User: What surface does this antibody Fv cover on its target, a bacterial MaoC family dehydratase?

Target: MKSKKTFGVNLDKIQIGMQESYSCIITEEQVVKFAELSGDKNPIHLDEQYASKSRYKKRLAHGLFCASFFSAMFGTKLPGEGCVYANQKLYFKRPIYIGDMVEASIEVLKIDYAKKKVIFKTICRVKNKIAIDGEAEIFIP

Starting design: VH: QVQLVESGAEVKKPGSSVKVSCKASGGTFSRYVISWVRQAPGRGLEWMGRFIQNKGKANYAQNFPGRVTITADKSTSTVYMELRSLTSDDTAVYYCARQESAPGAGVWGQGTMVTVSS VL: AIRMTQSPSTLSASVGDRVTITCRASQTVEKYLAWYQQKPGKAPKLLIYDAKKLHSGVPSRFSGSGSGTEFTLTISSLQPDDFATYYCQQNWSSKQFTFGQGTRLEIK

Here is the predicted structure of the unmutated complex.
Amino acid sequence: MKSKKTFGVNLDKIQIGMQESYSCIITEEQVVKFAELSGDKNPIHLDEQYASKSRYKKRLAHGLFCASFFSAMFGTKLPGEGCVYANQKLYFKRPIYIGDMVEASIEVLKIDYAKKKVIFKTICRVKNKIAIDGEAEIFIP
Amino acid sequence: QVQLVESGAEVKKPGSSVKVSCKASGGTFSRYVISWVRQAPGRGLEWMGRFIQNKGKANYAQNFPGRVTITADKSTSTVYMELRSLTSDDTAVYYCARQESAPGAGVWGQGTMVTVSS
Amino acid sequence: AIRMTQSPSTLSASVGDRVTITCRASQTVEKYLAWYQQKPGKAPKLLIYDAKKLHSGVPSRFSGSGSGTEFTLTISSLQPDDFATYYCQQNWSSKQFTFGQGTRLEIK
């Protein structure tokens, strides 16, 4: 395990076009745990019989659970430790189902050096189609 | 303050390749994202790709599949664009352009004329 | 790729006129649109980024507006130096940062 650094993120190391990604298969266990943690126990996520009668026909992962992968990347990869997740716009374009392979990605769109803010494009894809779109504002104290 | 200076004009035969250089001065080279944009005579601007120096990676436009390579040499503050398998349709002025903090390209090289003829 | 369509293709105007050039994207590009001016034999110059922010040193008679799929560049009082070709470019999709086909602004 790397020794902890006390400096936090160096804004000078961040550049437009930098990207990070994270992929995982959405599991039933993850969705159940997120429902318990968040309190969002809507049967569309948890009850297969209920979901089978919906327009989606199968249980959905919570959109916010899938979007949480952006937070993991911001805090551990880019910019990394010490950044502040200040703002997020999300557009939920397509459903994400239990069993789907989700690719979450972040890309630096612009940097305000004076205000120490970085704007990221945030996207989740399933089968190369955008399921979640949006942008985030990250502050680097 | 920031300047981009491109290599000189070139005349090439079909089927060959060309490598244009773009030397940067001023500013902090490690922050530059260098894009390449071309313009055929009498035509519009066409984005070709960009190089992201801190990651050592490039994004390429899909209308040049497998034909473009963009690289950088930090020791000389120079970015290179190589275009392979040239045809007469590749006759154009090739510009490098620099972004730093916003998506728009605020600094441009003077352009390099590449002529492809037999 | 996101297609960018400018209108008009050619515009004739006189010094002092107010002119407007439009740019339409085939899908949303949010606010990530730039405008460039290009004179013959010269590299393009950035005028506007993020749809409406003036680049350093650009005269205030230039302004940009719009978001999503429709954008405009306006010159409030045309000057002799403004006769040029204008391009929009979307900076949203890193797959290909597409330019519009250009608008040639000519002296009447």
């Amino acid at each position: 395990m790397k020794s902890k650094k006390t400096f936090g993120v160096n804004l000078d190391k961040i550049q437009i076009g930098m990207q990070e990604s994270y992929s995982c298969i959405i599991t039933e266990e993850q969705v159940v745990k997120f429902a318990e943690l968040s309190g969002d126990k809507n049967p569309i996520h948890l009850d297969e019989q209920y979901a089978s009668k919906s327009r989606y026909k199968k249980r959905l992962a919570h959109g916010l659970f899938c979007a949480s992968f952006f937070s993991a990347m911001f805090g551990t990869k880019l910019p990394g430790e010490g950044c502040v997740y200040a703002n997020q716009k999300l557009y939920f374009k397509r459903p994400i189902y239990i069993g789907d392979m989700v690719e979450a990605s972040i890309e630096v769109l612009k940097i305000d050096y004076a205000k120490k803010k970085v704007i990221f494009k945030t996207i989740c894809r399933v089968k190369n189609k955008i399921a979640i779109d949006g942008e985030a504002e990250i502050f680097i104290p | 303050q920031v300047q981009l200076v491109e290599s000189g004009a070139e005349v090439k035969k079909p089927g060959s390749s060309v490598k244009v250089s773009c030397k940067a001065s001023g500013g902090t080279f490690s922050r530059y994202v260098i894009s390449w944009v071309r313009q055929a005579p009498g035509r519009g601007l066409e984005w070709m790709g960009r190089f992201i120096q801190n990651k050592g990676k490039a994004n390429y436009a899909q209308n040049f599949p497998g034909r473009v390579t963009i690289t950088a040499d930090k020791s000389t503050s120079t970015v290179y664009m190589e275009l392979r398998s040239l045809t007469s349709d590749d006759t154009a002025v090739y510009y490098c352009a620099r972004q730093e903090s916003a998506p728009g390209a605020g600094v441009w090289g003077q352009g390099t004329m590449v002529t492809v003829s037999s | 790729a996101i297609r960018m369509t400018q209108s008009p293709s050619t515009l004739s105007a006189s010094v002092g006129d107010r002119v407007t050039i439009t740019c339409r994207a085939s899908q949303t590009v949010e606010k990530y649109l730039a405008w460039y001016q290009q004179k013959p034999g010269k590299a393009p110059k950035l005028l506007i980024y993020d749809a409406k922010k003036l680049h350093s040193g650009v005269p205030s008679r230039f302004s940009g507006s719009g978001s999503g799929t429709e954008f405009t560049l306006t010159i409030s009082s045309l000057q002799p130096d403004d006769f040029a070709t204008y391009y929009c470019q979307q900076n949203w999709s890193s797959k290909q940062f597409t330019f519009g086909q250009g608008t040639r602004l000519e002296i009447k």

Model: It covers several strands and neighbouring loops, plus a little helix. The heavy chain lies over D12 to E20 and reaches Y113, while the light chain sits around L109, K110, K121 and E135. Both meet E107. Binder residues carry H: or L: for heavy or light, target residues have no prefix, and numbering is sequential along each chain. All structures and binding outcomes here come from computation, not measurement.

User: In the first trial, how do K to R at position H:55, S to T at L:93 and S to G at L:94 affect binding?

Model: They erode predicted binding. Originally, H:K55 rests against M18 and pairs with E20, L:S93 grazes K121, and L:S94 hydrogen-bonds to E107. Glycine lacks serine's hydroxyl, but the variant cannot be placed reliably, and no single change can be blamed.

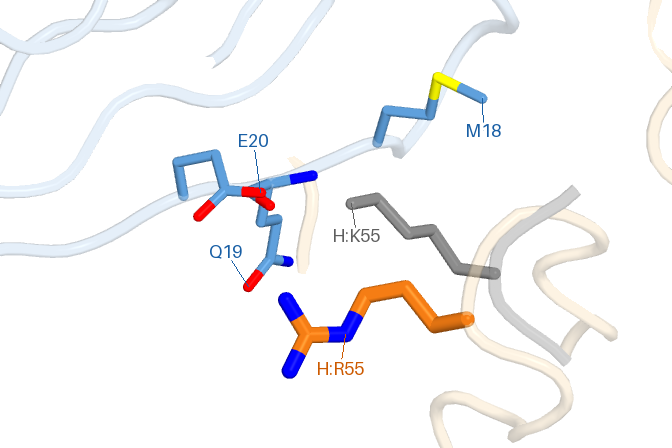
K to R at H:55 near M18, Q19 and E20, overlaid on the earlier pose, with the old side chain gray, the new one orange and target residues blue. Only one of the repeated predictions is pictured each time, with dashes for its possible hydrogen bonds; the text goes by what most predictions agree on, which may be fewer bonds.

User: How does S to F at position H:101 alter recognition?

Model: Predicted recognition worsens sharply. H:S101 lies against Y113 and bonds backbone to backbone with I111. The variant's pose is uncertain, but a bulky ring may prevent that close approach.

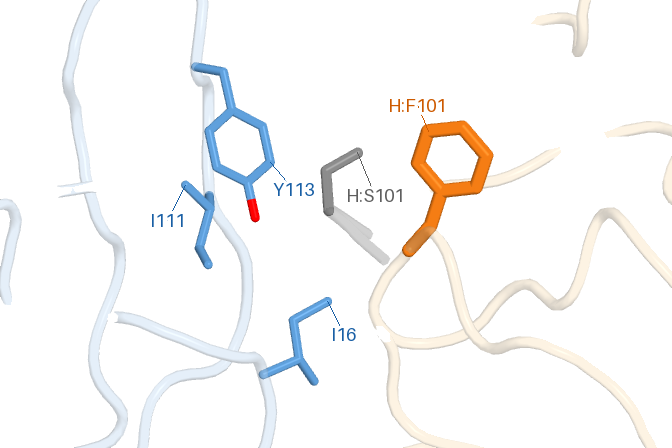
S to F at H:101, overlaid on the earlier pose beside I16, I111 and Y113.

User: Would S to V at position L:94 be worth keeping?

Model: No, predicted binding declines. Valine cannot reproduce the hydroxyl's hydrogen bond to E107, a plausible cause, though there is no dependable pose to confirm it.

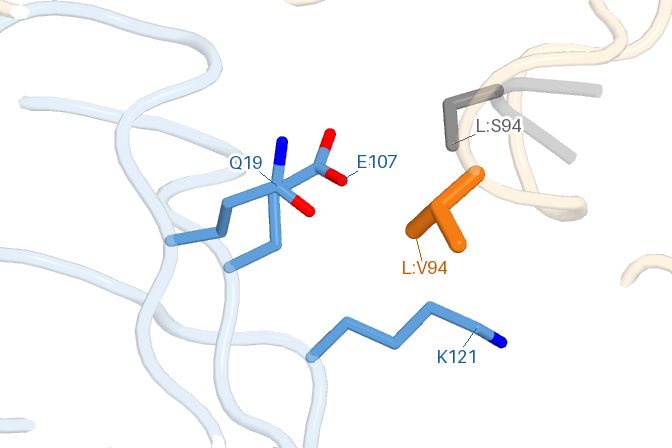
S to V at L:94, with Q19, E107 and K121.

User: Does E to S at position L:30 weaken binding?

Model: No, it is predicted to strengthen it, and it enters the working design. Glutamate only brushes Y91, and serine only brushes E135, so contacts explain little. Removing a negative charge near D133 and E135 may help.

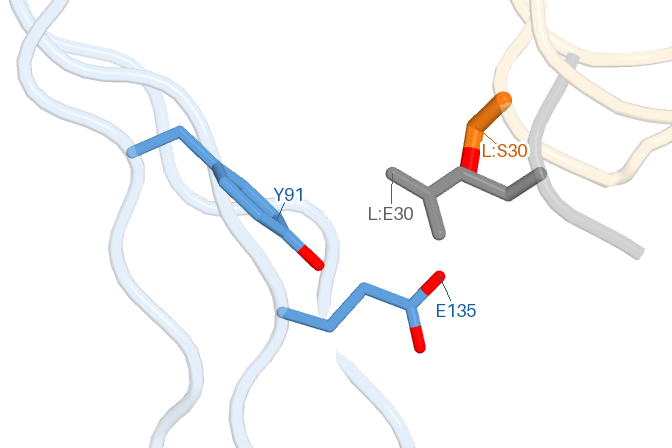
E to S at L:30, with Y91 and E135.

User: What does N to L at position H:54 do to binding?

Model: It boosts modelled binding and is kept. Asparagine's hydrogen bond to the K13 backbone goes, but leucine nestles against K13, I14 and Q15, retaining the M18 contact and the backbone bond to Q15. Broader nonpolar contact seems to outweigh the lost bond.

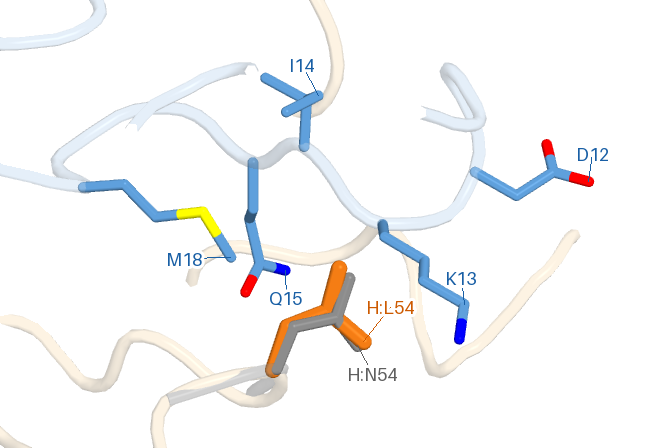
N to L at H:54, with K13, I14, Q15 and M18.

User: How does recognition respond to L to D at that same position, H:54?

Model: It worsens in the prediction. Aspartate holds on to M18 and the backbone bond to Q15, but loses leucine's wider packing, and the H:S30 backbone bond to Q15 also disappears. A short, charged group probably suits this patch poorly.

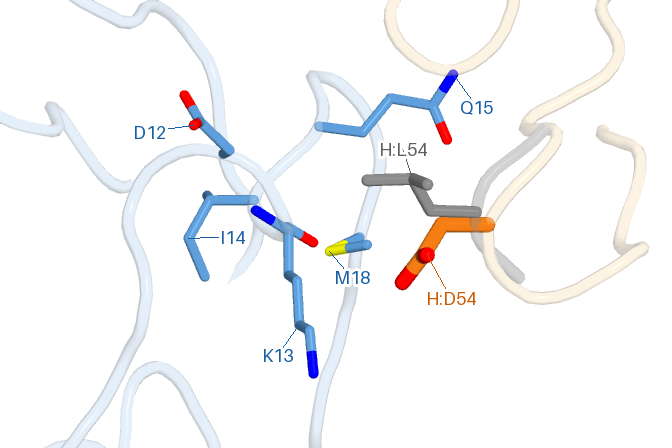
L to D at H:54, with K13, I14, Q15 and M18.

User: Are K to R at position H:55, A to T at H:102 and P to E at H:103 worth adopting together?

Model: No, computed binding declines. H:R55 keeps M18 and adds bonds to E20 and the Q19 backbone, while H:T102 merely skims K110. H:E103 loses proline's contact with K110, which L:Y32 now meets. Packing of H:I52 against Q15 and H:S101 against Y113 also goes. The losses may outweigh the gains, but this trial isolates no cause.

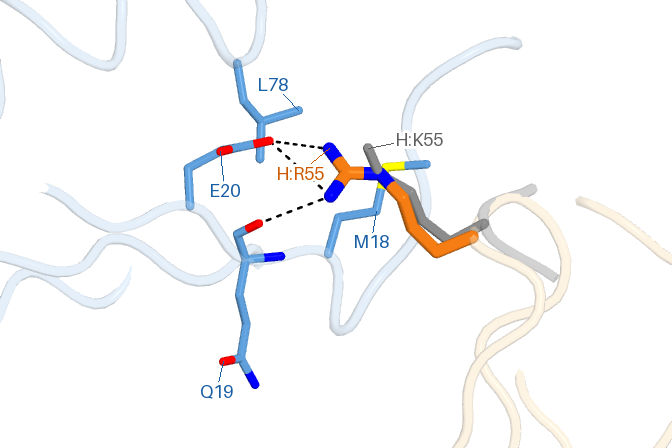
K to R at H:55, with M18, Q19, E20 and L78.

User: Does I to Y at position H:52 weaken binding?

Model: Yes, the predicted loss is large. Isoleucine fits against Q15 and G17, whereas tyrosine retains only G17. The ring may be the wrong shape here, although that lost contact hardly explains so large an effect.

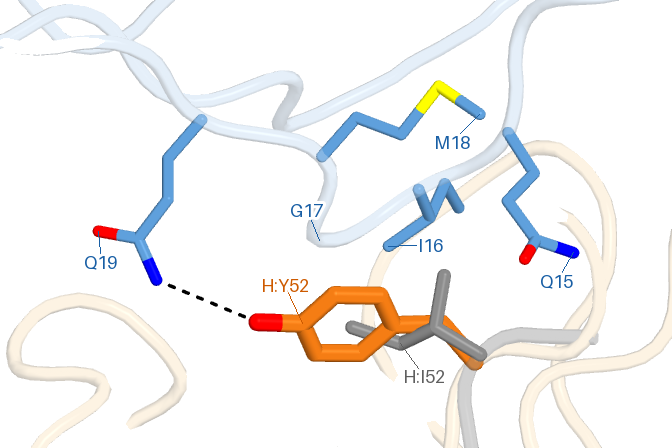
I to Y at H:52, with Q15, I16, G17 and M18.

User: Briefly, how does S to R at position L:30 affect binding?

Model: It boosts predicted binding and joins the working design. Where serine scarcely reaches E135, arginine lies against Y91 and forms a salt bridge with D133. These gains apparently outweigh having the positive K93 nearby.

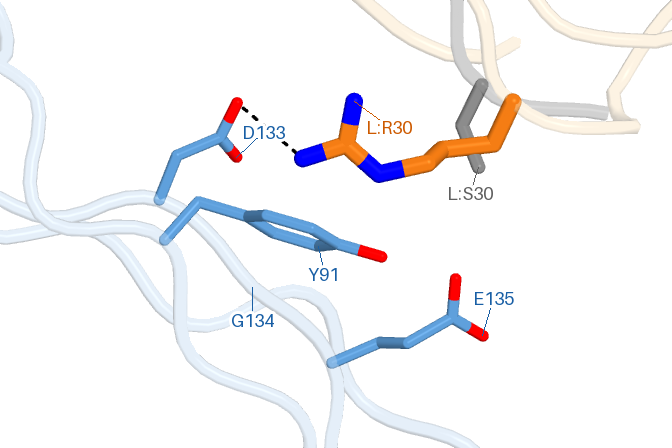
S to R at L:30, with Y91, D133 and E135.

User: How do E to Y at position H:100, A to S at H:102 and P to N at H:103 alter recognition?

Model: Modelled recognition improves, and all three carry forward. H:Y100 settles against Y113, which glutamate only grazes. H:S102, like alanine, makes glancing contacts, and H:N103 trades proline's packing against K110 for faint contact with I16 and L109. Elsewhere, H:R31 gains a backbone bond to Q15, and L:D50 presses against K110. The aromatic contact is an appealing explanation, but this trial credits only the group.

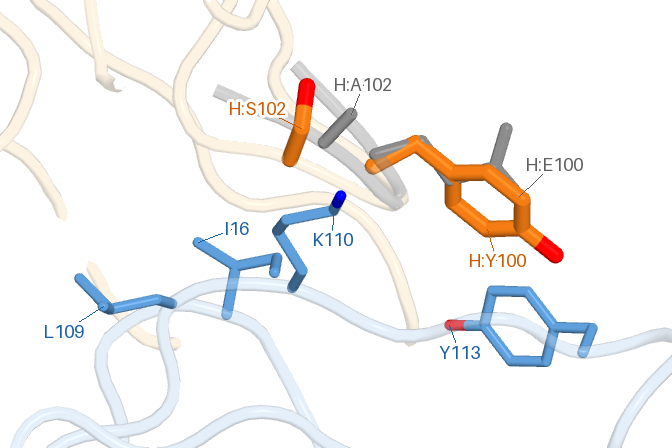
E to Y at H:100 and A to S at H:102, with I16, L109, K110 and Y113.

User: Would R to Q at position H:31, L to N at H:54 and R to M at L:30 be worth keeping?

Model: No, predicted binding falls steeply. H:Q31 loses the salt bridge to D12, and L:M30 loses the one to D133 while still touching Y91. H:N54 gives up packing against K13 and Q15, and L:W92 loses contact with E135. Several of these losses probably add up.

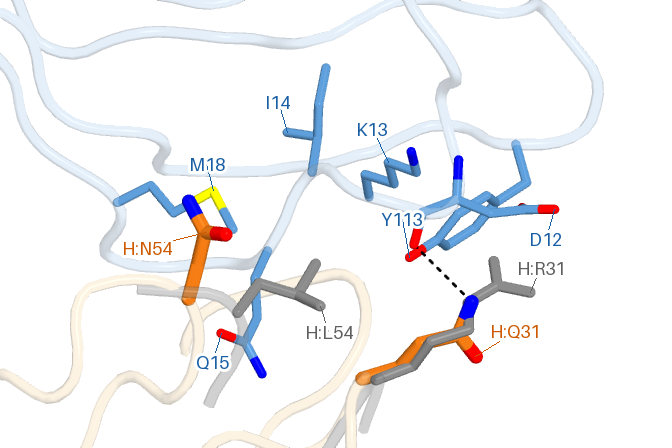
L to N at H:54 and R to Q at H:31, with D12, K13, Q15 and M18.

User: Does Y to L at position H:100 weaken binding?

Model: Yes, it is expected to. Leucine loses Y113 and only brushes I16. L:D50 also loses its packing against K110, though H:S101 gains a hydrogen bond to the I111 backbone. This single change suggests that tyrosine offers something nonpolar character alone cannot, perhaps its flat ring or its reach.

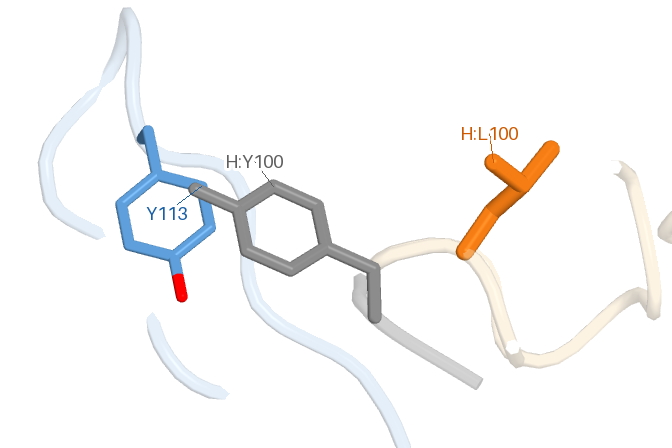
Y to L at H:100, with Y113.

User: What does S to R at position H:102 do to binding?

Model: It severely erodes predicted binding. Serine sits lightly against I16, L109 and K110. With no trustworthy pose for the variant, crowding and repulsion from K110 are only possible reasons.

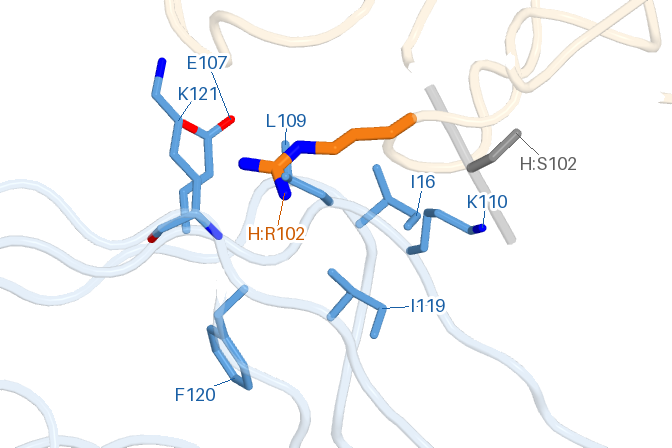
S to R at H:102, overlaid on the earlier pose near I16, E107, L109 and K110.

User: How does K to R at position H:55 alone alter recognition?

Model: Predicted recognition is essentially unchanged, so lysine stays. Both residues contact M18 and pair with E20, and arginine's extra bond to the Q19 backbone brings no evident benefit. This hints that the accompanying changes caused the earlier declines involving H:R55, although the working design differs now.

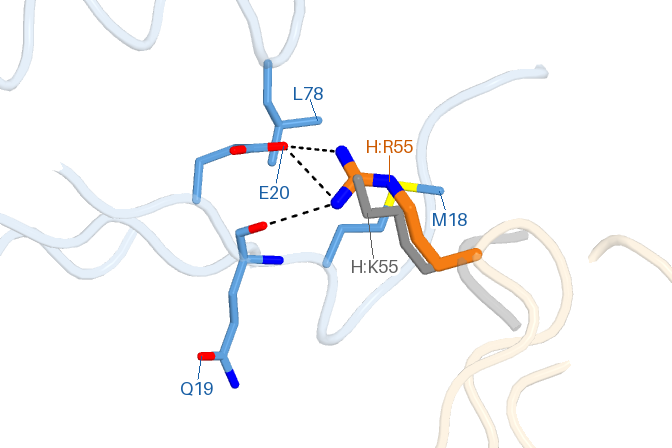
K to R at H:55, beside M18, Q19 and E20.

User: Would R to F at position H:50 be worth adopting?

Model: No, computed binding drops greatly. Phenylalanine finds contact with G17 but gives up the salt bridge to E107, which suggests that charge pairing matters more here than added nonpolar surface.

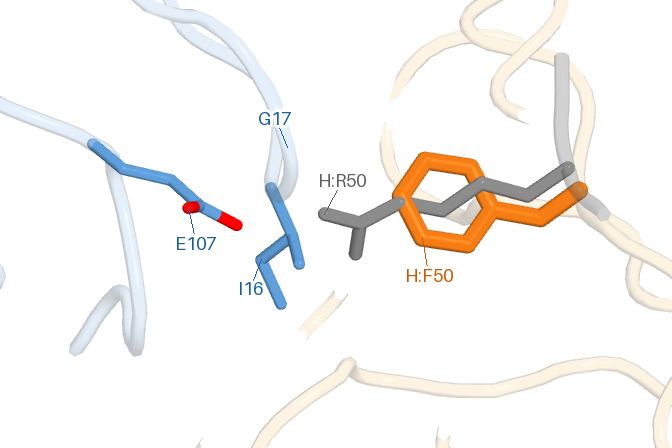
R to F at H:50, with I16, G17 and E107.

User: Which design is best overall?

Model: The working design, which carries H:L54, H:Y100, H:S102, H:N103 and L:R30, is predicted to bind far better than the start.

Its sequence is: VH: QVQLVESGAEVKKPGSSVKVSCKASGGTFSRYVISWVRQAPGRGLEWMGRFIQLKGKANYAQNFPGRVTITADKSTSTVYMELRSLTSDDTAVYYCARQYSSNGAGVWGQGTMVTVSS VL: AIRMTQSPSTLSASVGDRVTITCRASQTVRKYLAWYQQKPGKAPKLLIYDAKKLHSGVPSRFSGSGSGTEFTLTISSLQPDDFATYYCQQNWSSKQFTFGQGTRLEIK

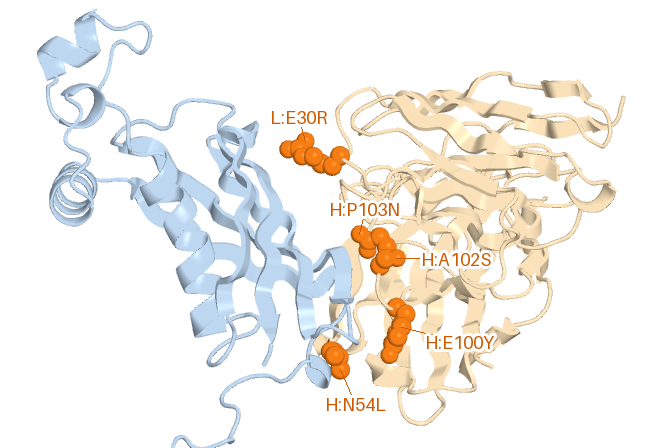
The whole final complex, with the target pale blue, the binder pale orange and side chains that differ from the start as orange spheres.

User: What does this target want from a binder?

Model: The predictions favor positive side chains facing its acidic residues: H:R50 at E107, L:R30 at D133, lysine or arginine at H:55 by E20 and, less certainly, H:R31 at D12. They also favor well-fitted packing, with H:I52 and H:L54 around Q15 and an aromatic H:Y100 against Y113. Small serines suit H:101, H:102 and L:94, the last offering a hydroxyl to E107.

Heavy-chain backbone bonds to Q15, L:Y32 and L:W92 over L109, and the L:D50 salt bridge to K110 also support the modelled interface, though no trial tests them directly.

The predictions argue against bulky residues at H:101 or H:102, tyrosine at H:52, acids at H:54 or L:30, and replacing the polar partners of E107 with nonpolar side chains.